The target is a DNA-binding response regulator of the NarL/FixJ family from Actinomadura.

Target sequence: MNDVVRPPVTREPFSGLQREIMVLLAAGLTDAAVAARLRVSQRTVQRHVRRTMAQLDARTRFELGIRLAELCLV

Starting binder sequence: SRSDEIRELIEAIERRIRRDHNFAERVARRARRAEEEEEDEEEEEIIEEIENALFAAGAFLQLRIRRLRAILDADD

In silico complex, binder last:
């Protein structure tokens, strides 16, 4: 029996900016590099990370990376 | 067999994830403490680099488990 799991995601879709930030961070860019690439402040990047961690019930950035990969968002 | 080797690799990655989970918790706690005390800008910078690497590592390891499991499913 295949264990094909798509864990339930939040019912709210990610914003476009939120998703762009997550993809770049998961690729290994620093907060500063993401901010420069997207022309936002580092504080904006950090705020989106905190928001996404809360949405996905992640207590660390490591867990955030895990959750994002589980949900096919990165 | 190929399937057994893939299962062993998945299990090894899962063990690594459990260890990294504990490590990530310690790093996050130290990051919070360093920020509160404003001790050393170089230390804070290194900690931030570690947290960024942990983010990417979590995504990397989990994505590889998913791909390996998909290979096992195709062999069924």
């Amino acid at each position: 029996m295949n264990d094909v799991v798509r864990p339930p995601v939040t019912r709210e879709p990610f914003s476009g900016l939120q998703r762009e930030i997550m993809v770049l961070l998961a690729a290994g860019l620093t907060d500063a590099a993401v901010a420069a690439r997207l022309r936002v402040s580092q504080r904006t990047v950090q705020r989106h990370v905190r928001r996404t961690m809360a949405q996905l019930d992640a207590r660390t950035r490591f867990e955030l990376g895990i959750r994002l990969a589980e949900l096919c968002l990165v | 067999s190929r399937s057994d080797e893939i299962r062993e690799l998945i299990e090894a990655i899962e063990r690594r994830i459990r260890r990294d989970h504990n490590f990530a918790e310690r790093v996050a706690r130290r990051a919070r403490r360093a920020e509160e005390e404003e001790e050393d800008e170089e230390e804070e910078e290194i900690i931030e680099e570690i947290e960024n690497a942990l983010f990417a590592a979590g995504a990397f390891l989990q994505l590889r488990i998913r791909r390996l499991r998909a290979i096992l499913d195709a062999d069924d």

All structures and effects described here come from computational scoring of the interface, not from experiment.

What does H21D+A59V do to the starting binder?

Prediction: Predicted affinity is about the same, so the starting binder remains the parent sequence. In binder helix 1, D21 still lies against target F62, but trades a hydrogen bond to target E63 for a nearby like charge. In helix 2, V59 adds target V74 to its contacts with A26 and G65, while binder F55 loses target M22. These changes may be minor or may cancel.

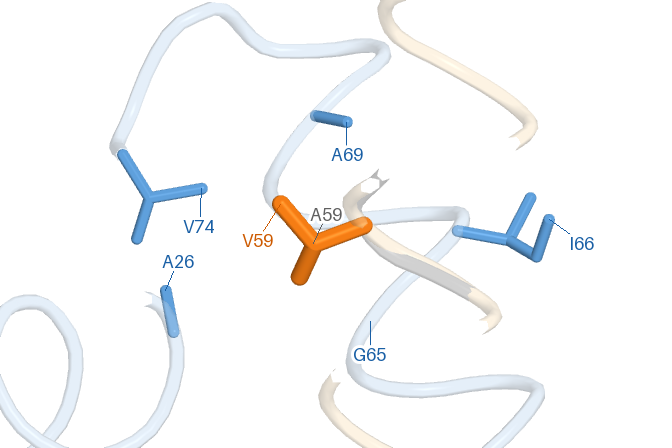
A59V beside target A26, G65 and V74, with the old side chain gray, the new one orange and target residues blue. Dashes in these pictures mark polar contacts in a single prediction; the text goes by what most predictions agree on, which may be fewer bonds.

How does A24D+Q62M+L63K compare with the parent sequence?

Prediction: This mutant is predicted to bind worse. In helix 1, D24 stays against target T60 and F62 and gains a hydrogen bond to T60, but binder I17 loses target I66. In helix 2, M62 keeps the glutamine's partners and K63 reaches target V74. Partly burying a charge at position 24 may cost more than the new bond repays.

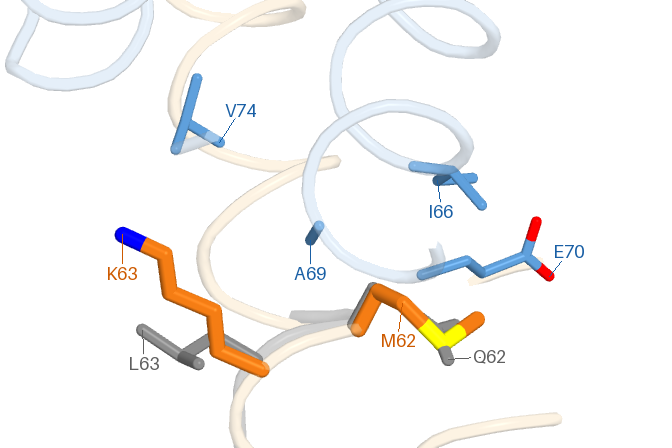
Q62M and L63K near target I66, A69, E70 and V74.

What follows from F55N+A59R, both in helix 2?

Prediction: The mutant is far less likely to bind, by the model, which cannot place it reliably on the target. In the parent sequence, F55 nestles among target M22, L25, A26, R61, L64, G65 and L68, and A59 meets target A26 and G65. A small amide and a long, charged arginine probably suit this largely nonpolar surface poorly, though their effects cannot be separated.

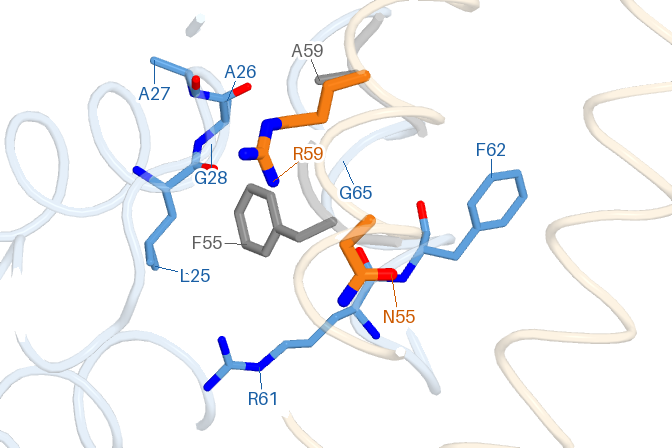
F55N+A59R laid onto the parent sequence's pose, near target L25, A26, R61 and G65.

How does the binder fare with N52E+Q62M?

Prediction: Predicted affinity increases, and this mutant becomes the parent sequence. In helix 2, N52 hydrogen-bonds to target R61, whereas the longer E52 rests on target T30 and D31 and bonds to the D31 backbone. That bond may outweigh the repulsion between the two acids. Binder M62 touches target I66, A69 and E70 as glutamine does, and its more hydrophobic surface may also help.

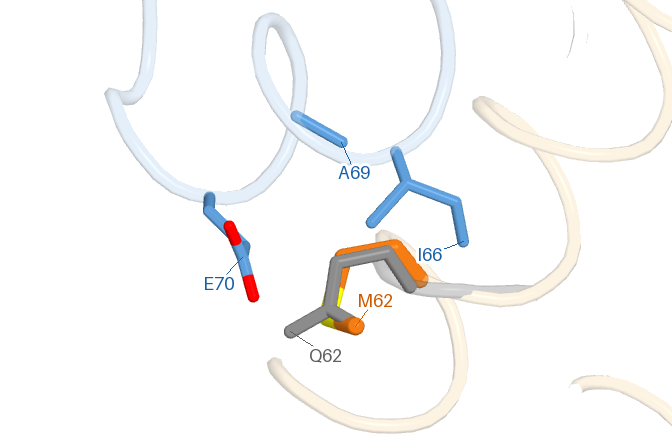
Q62M against target I66, A69 and E70.

What is the effect of H21A+L54F?

Prediction: The mutant is inferior by the score and is dropped. Binder A21 keeps target F62 but cannot hydrogen-bond to target E63. In helix 2, F54 touches target R61 as well as F62, and binder A57 also reaches F62, yet binder E52 loses its bond to the target D31 backbone. The bulkier ring may shift the helix, and either lost bond could matter.

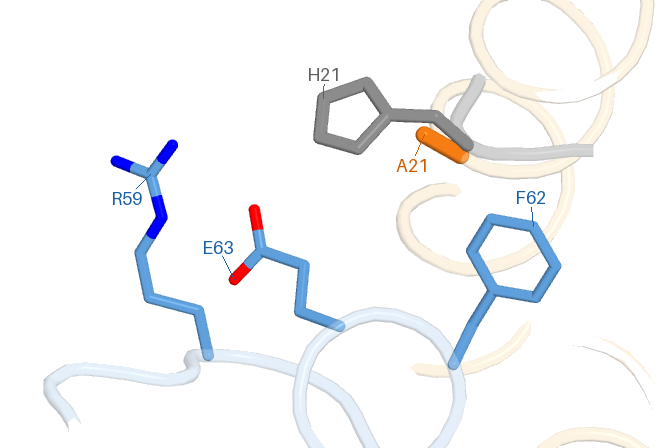
H21A near target R59, F62 and E63.

Does H21D+E48Q+I50M change predicted binding?

Prediction: It scores about level with the parent sequence, which stays. Binder D21 again gives up the hydrogen bond to target E63. In helix 2, Q48 bonds to target Q42 where glutamate has no lasting partner, and position 50 stays off the interface. Binder E51 and R66 pick up target R61 and C72, respectively, without a net benefit.

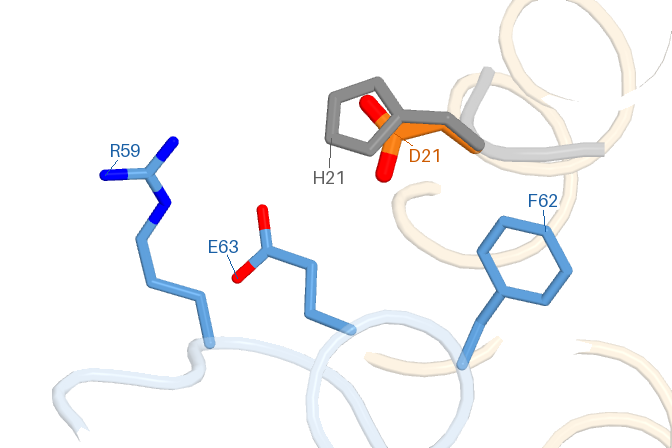
H21D beside target R59, F62 and E63.

What happens with D20L+H21D+E49R?

Prediction: This mutant is predicted to bind better, and all three substitutions enter the parent sequence. In helix 1, L20 lies against target F62 as aspartate does, but offers the aromatic ring a hydrocarbon surface in place of a charge. Binder D21 keeps F62 and loses target E63, while R49 in helix 2 only grazes target T30. Since earlier mutants carrying H21D show no gain, leucine is the likeliest contributor, although it is not tested alone.

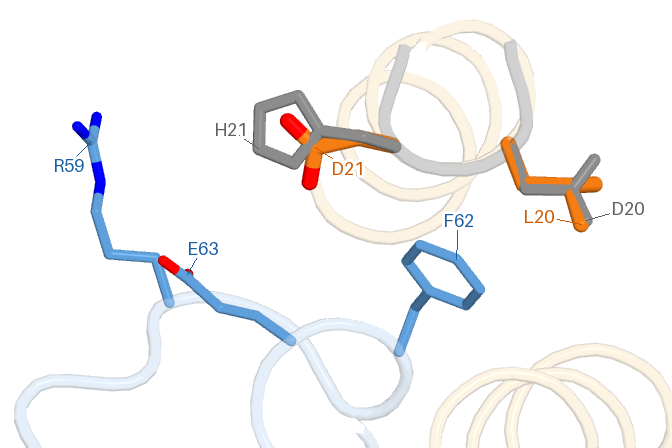
D20L and H21D with target R59, F62 and E63.

Where does E38G+E48Q+A56V leave the binder?

Prediction: Modelled affinity is essentially unchanged, and the parent sequence stands. Binder position 38 sits in a loop with no stable target contact. In helix 2, V56 only brushes target L25, A26 and G28, as alanine does. Binder Q48 again bonds to target Q42, while binder A59 loses target A26. An extra hydrogen bond may be worth little when water can supply one instead.

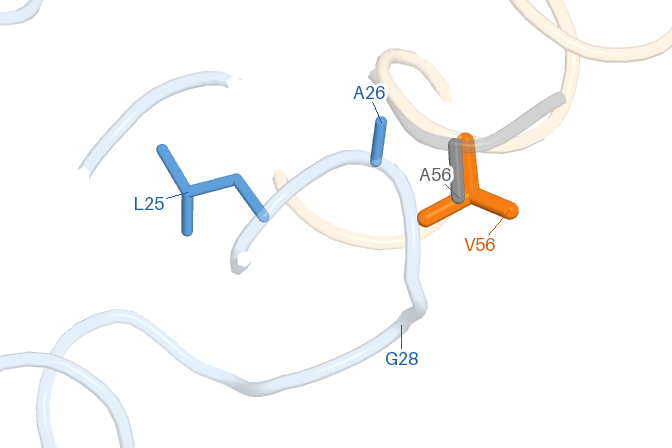
A56V near target L25, A26 and G28.

How does the model rate E25G+A56E+R66H?

Prediction: Predicted affinity decreases. Binder positions 25 and 56 are marginal to the interface before and after, and H66 in helix 2 preserves the arginine's contact with target E70 and its bond to the target A69 backbone. The losses lie elsewhere, as binder A59 leaves target A26 and binder L61 leaves target F62. Glycine may loosen helix 1, but the contacts single out no cause.

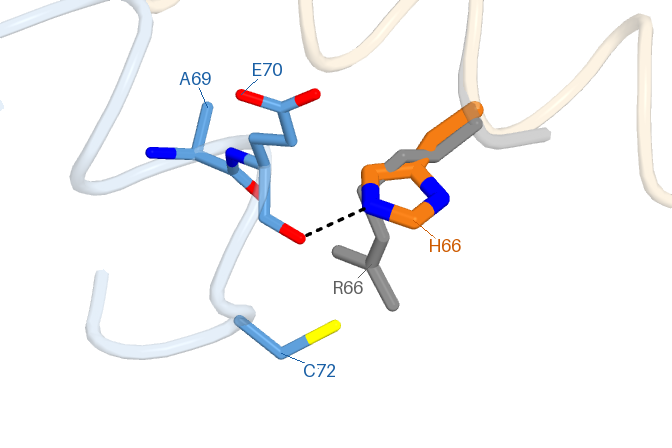
R66H beside target A69, E70 and C72.

What comes of D21P+A24V+E51Y?

Prediction: The mutant is predicted to bind far worse. Binder P21 loses the aspartate's contact with target F62, and binder I17 loses that ring too. Binder V24 still meets target T60 and F62, and Y51 in helix 2 lies against target R61 as glutamate does. Proline lacks the backbone NH that helices use for hydrogen bonding and plausibly distorts helix 1, while the branched valine may add crowding.

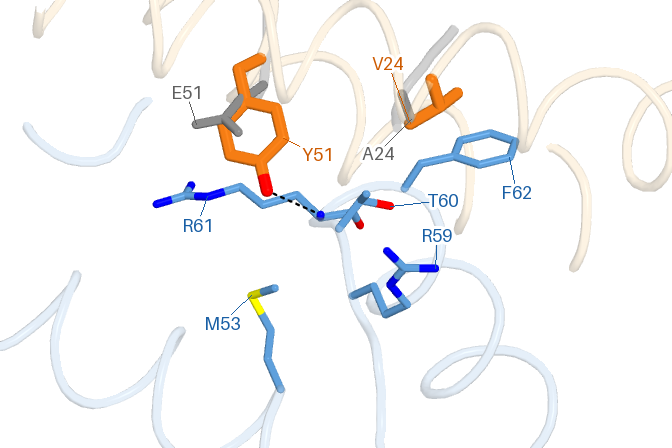
A24V and E51Y near target T60, R61 and F62.

What does E48Q+E51I+A56V do?

Prediction: By the model, this mutant is about as likely to bind as the parent sequence, which is kept. Binder Q48 gains a hydrogen bond, this time to target D31, I51 retains target R61, and V56 remains peripheral. Binder I17, E52 and A59 no longer rest against target I66, D31 and A26, respectively. The level result suggests that position 51 does not need a negative charge.

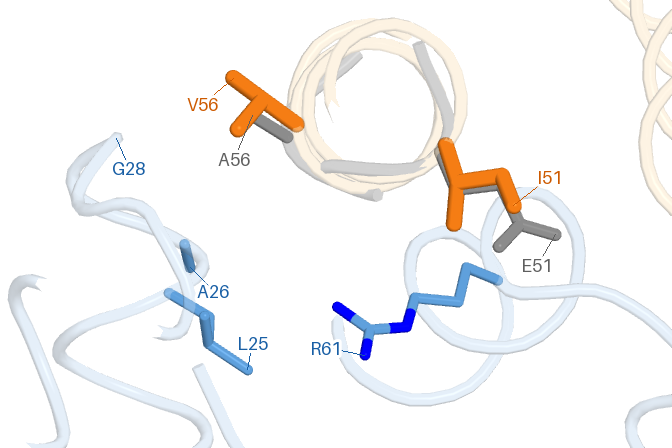
A56V and E51I with target L25, A26, G28 and R61.

How does E25F+E52Q perform?

Prediction: It is inferior by the score. Binder F25 only skims target R59 and T60, like the glutamate it replaces, so the ring finds little to cover. Binder Q52 stays on target T30 and D31 and removes the charge repulsion, but loses the bond to the D31 backbone. Binder I17 also loses target I66. A carboxylate accepts hydrogen bonds more strongly than an amide, which may favor glutamate here.

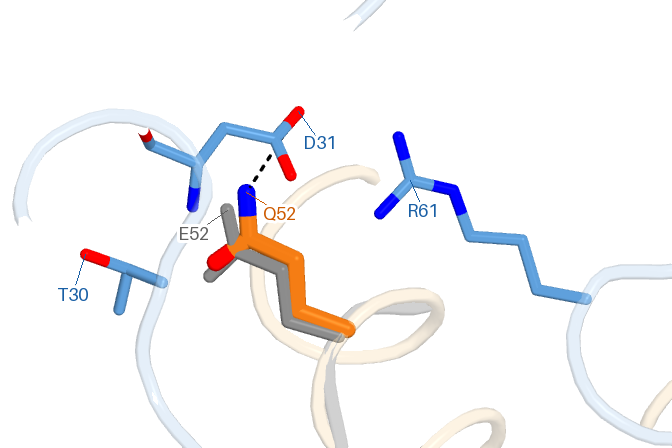
E52Q beside target T30, D31 and R61.

What results from A57V+A59V in helix 2?

Prediction: Computed affinity holds about steady, and neither substitution is adopted. Binder position 57 hardly reaches target F62 with either side chain. Binder V59 keeps target A26 and G65 and again adds V74, so there seems to be room for valine but little reward for it.

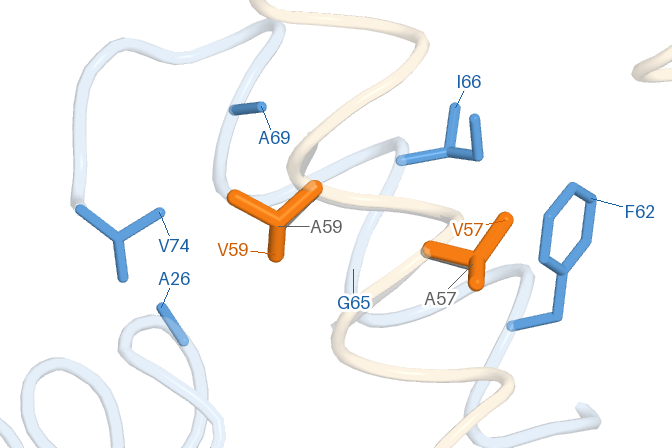
A57V and A59V near target A26, F62, G65 and V74.

How does the binder respond to A24K+E25D+A59L?

Prediction: Predicted affinity decreases sharply, even though binder K24 adds a salt bridge to target E63 and L59 adds target A69. Binder D25 has no lasting contact, and binder I17, D21 and E52 stop resting against target I66, F62 and D31, respectively. A long lysine may wedge helix 1 away from the target. That would fit the poorer results with aspartate and valine at position 24, though each comes with other substitutions.

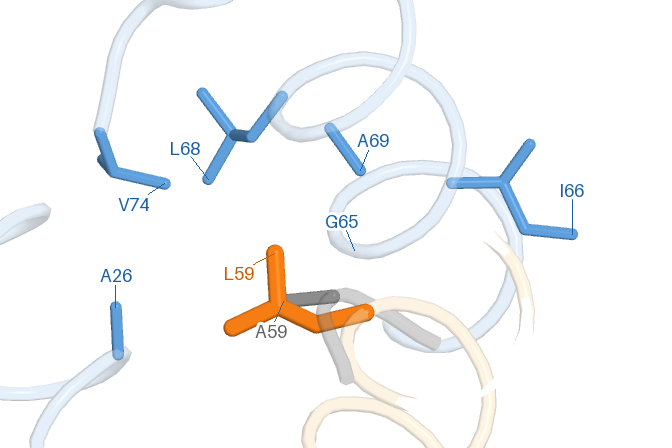
A59L among target A26, G65 and A69.

What is the outcome of E52L+F55M?

Prediction: The mutant is much less likely to bind, by the model. Binder L52 moves onto target G28, L29 and T30, and its side chain cannot bond to the D31 backbone. Binder M55 keeps target L25, R61 and L64 but loses M22, A26, G65 and L68, and binder L61 loses target F62. Hydrophobicity alone seems insufficient, as a slender methionine covers less of this patch than a ring. Either substitution could drive the decline.

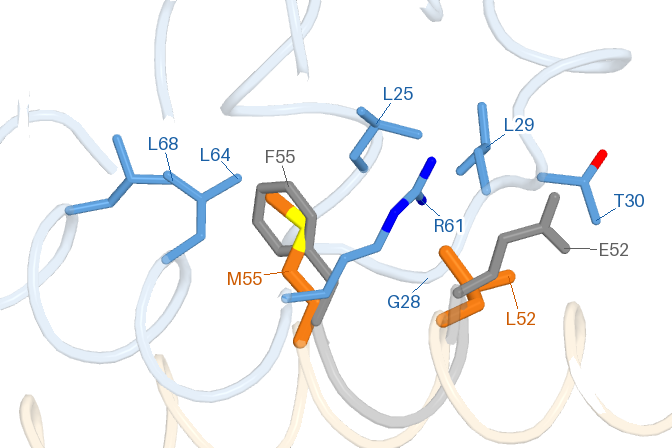
F55M and E52L near target L25, G28, L29, T30, R61 and L64.

Where does A59L+L63F stand against the parent sequence?

Prediction: It is predicted to bind about equally well and is not carried forward. Binder L59 adds target A69, which position 63 touches as either leucine or phenylalanine. Binder R66 gains a bond to the target E70 backbone, while binder E52 sits less closely against target D31. The apparent tolerance of L59 points further toward K24 as the trouble in A24K+E25D+A59L.

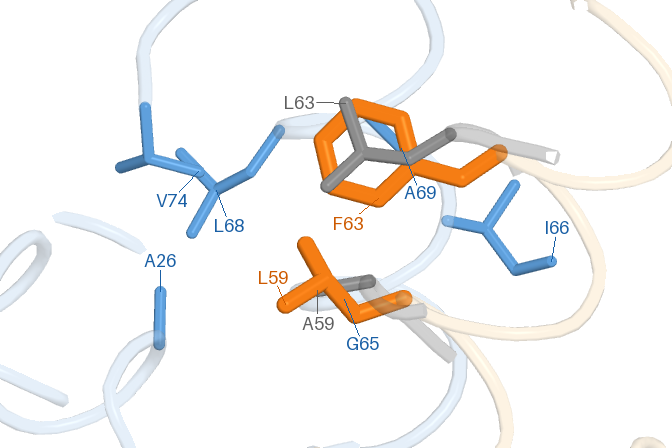
A59L and L63F beside target A26, G65 and A69.

What does the model make of E52D+A59V?

Prediction: This mutant is predicted to bind worse. The shorter binder D52 forms a salt bridge with target R61, but loses the fit against target T30 and D31 and the backbone bond, while staying near the charge of D31. Binder V59 adds target V74 as before. Since other mutants tolerate A59V, E52D is the likelier cause, suggesting that reach matters at this position.

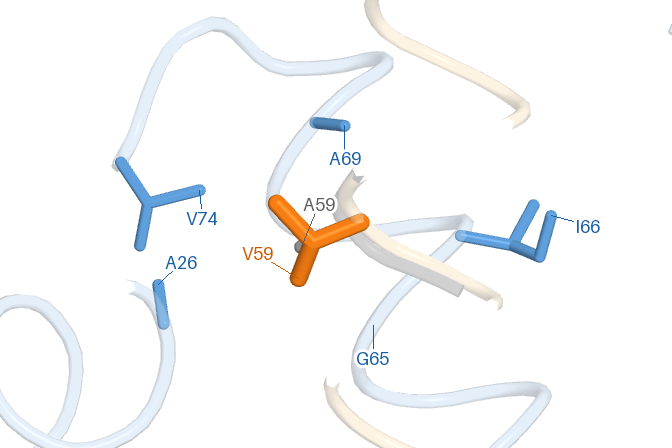
A59V with target A26, G65 and V74.

The best design overall carries D20L+H21D+E49R+N52E+Q62M. It is predicted to bind better than the starting binder, and its interface is modelled with confidence.

Final binder sequence: SRSDEIRELIEAIERRIRRLDNFAERVARRARRAEEEEEDEEEEEIIERIEEALFAAGAFLMLRIRRLRAILDADD

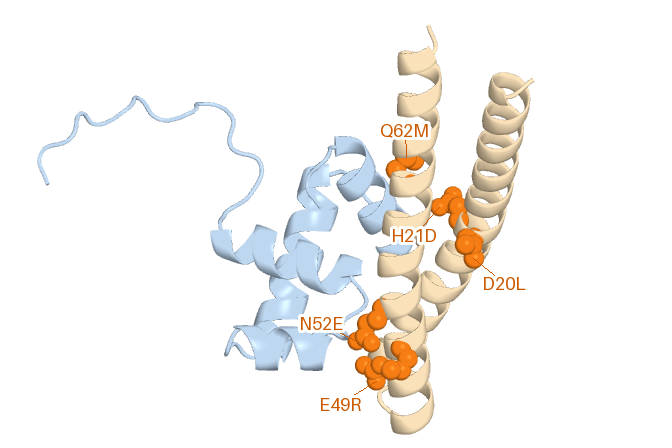
The whole final complex, with the target pale blue, the binder pale orange and side chains that differ from the start as orange spheres.

The predictions favor a binder that covers two neighboring, largely nonpolar areas of this target, although each residue's role is inferred from combined substitutions. Target F62 is surrounded by binder I17, L20, D21, A24, L54 and L61, with a hydrophobic side chain apparently preferred at 20 and a small one at 24. The patch around target L25, A26, L64, G65 and L68 takes the aromatic ring of binder F55, with alanine, valine or leucine at 59. On one flank, glutamate is favored at binder position 52, where it reaches the target D31 backbone. On the other, binder M62, L63 and R66 cover target I66, A69 and E70.

The predictions argue against enlarging binder A24, replacing E52 or F55, placing arginine at 59, or putting proline or glycine into the contacting stretch of helix 1. Substitutions at the fringe, such as E48Q, A56V and A57V, show no computed gain, and new salt bridges do not appear to make up for disturbed packing or a lost backbone hydrogen bond.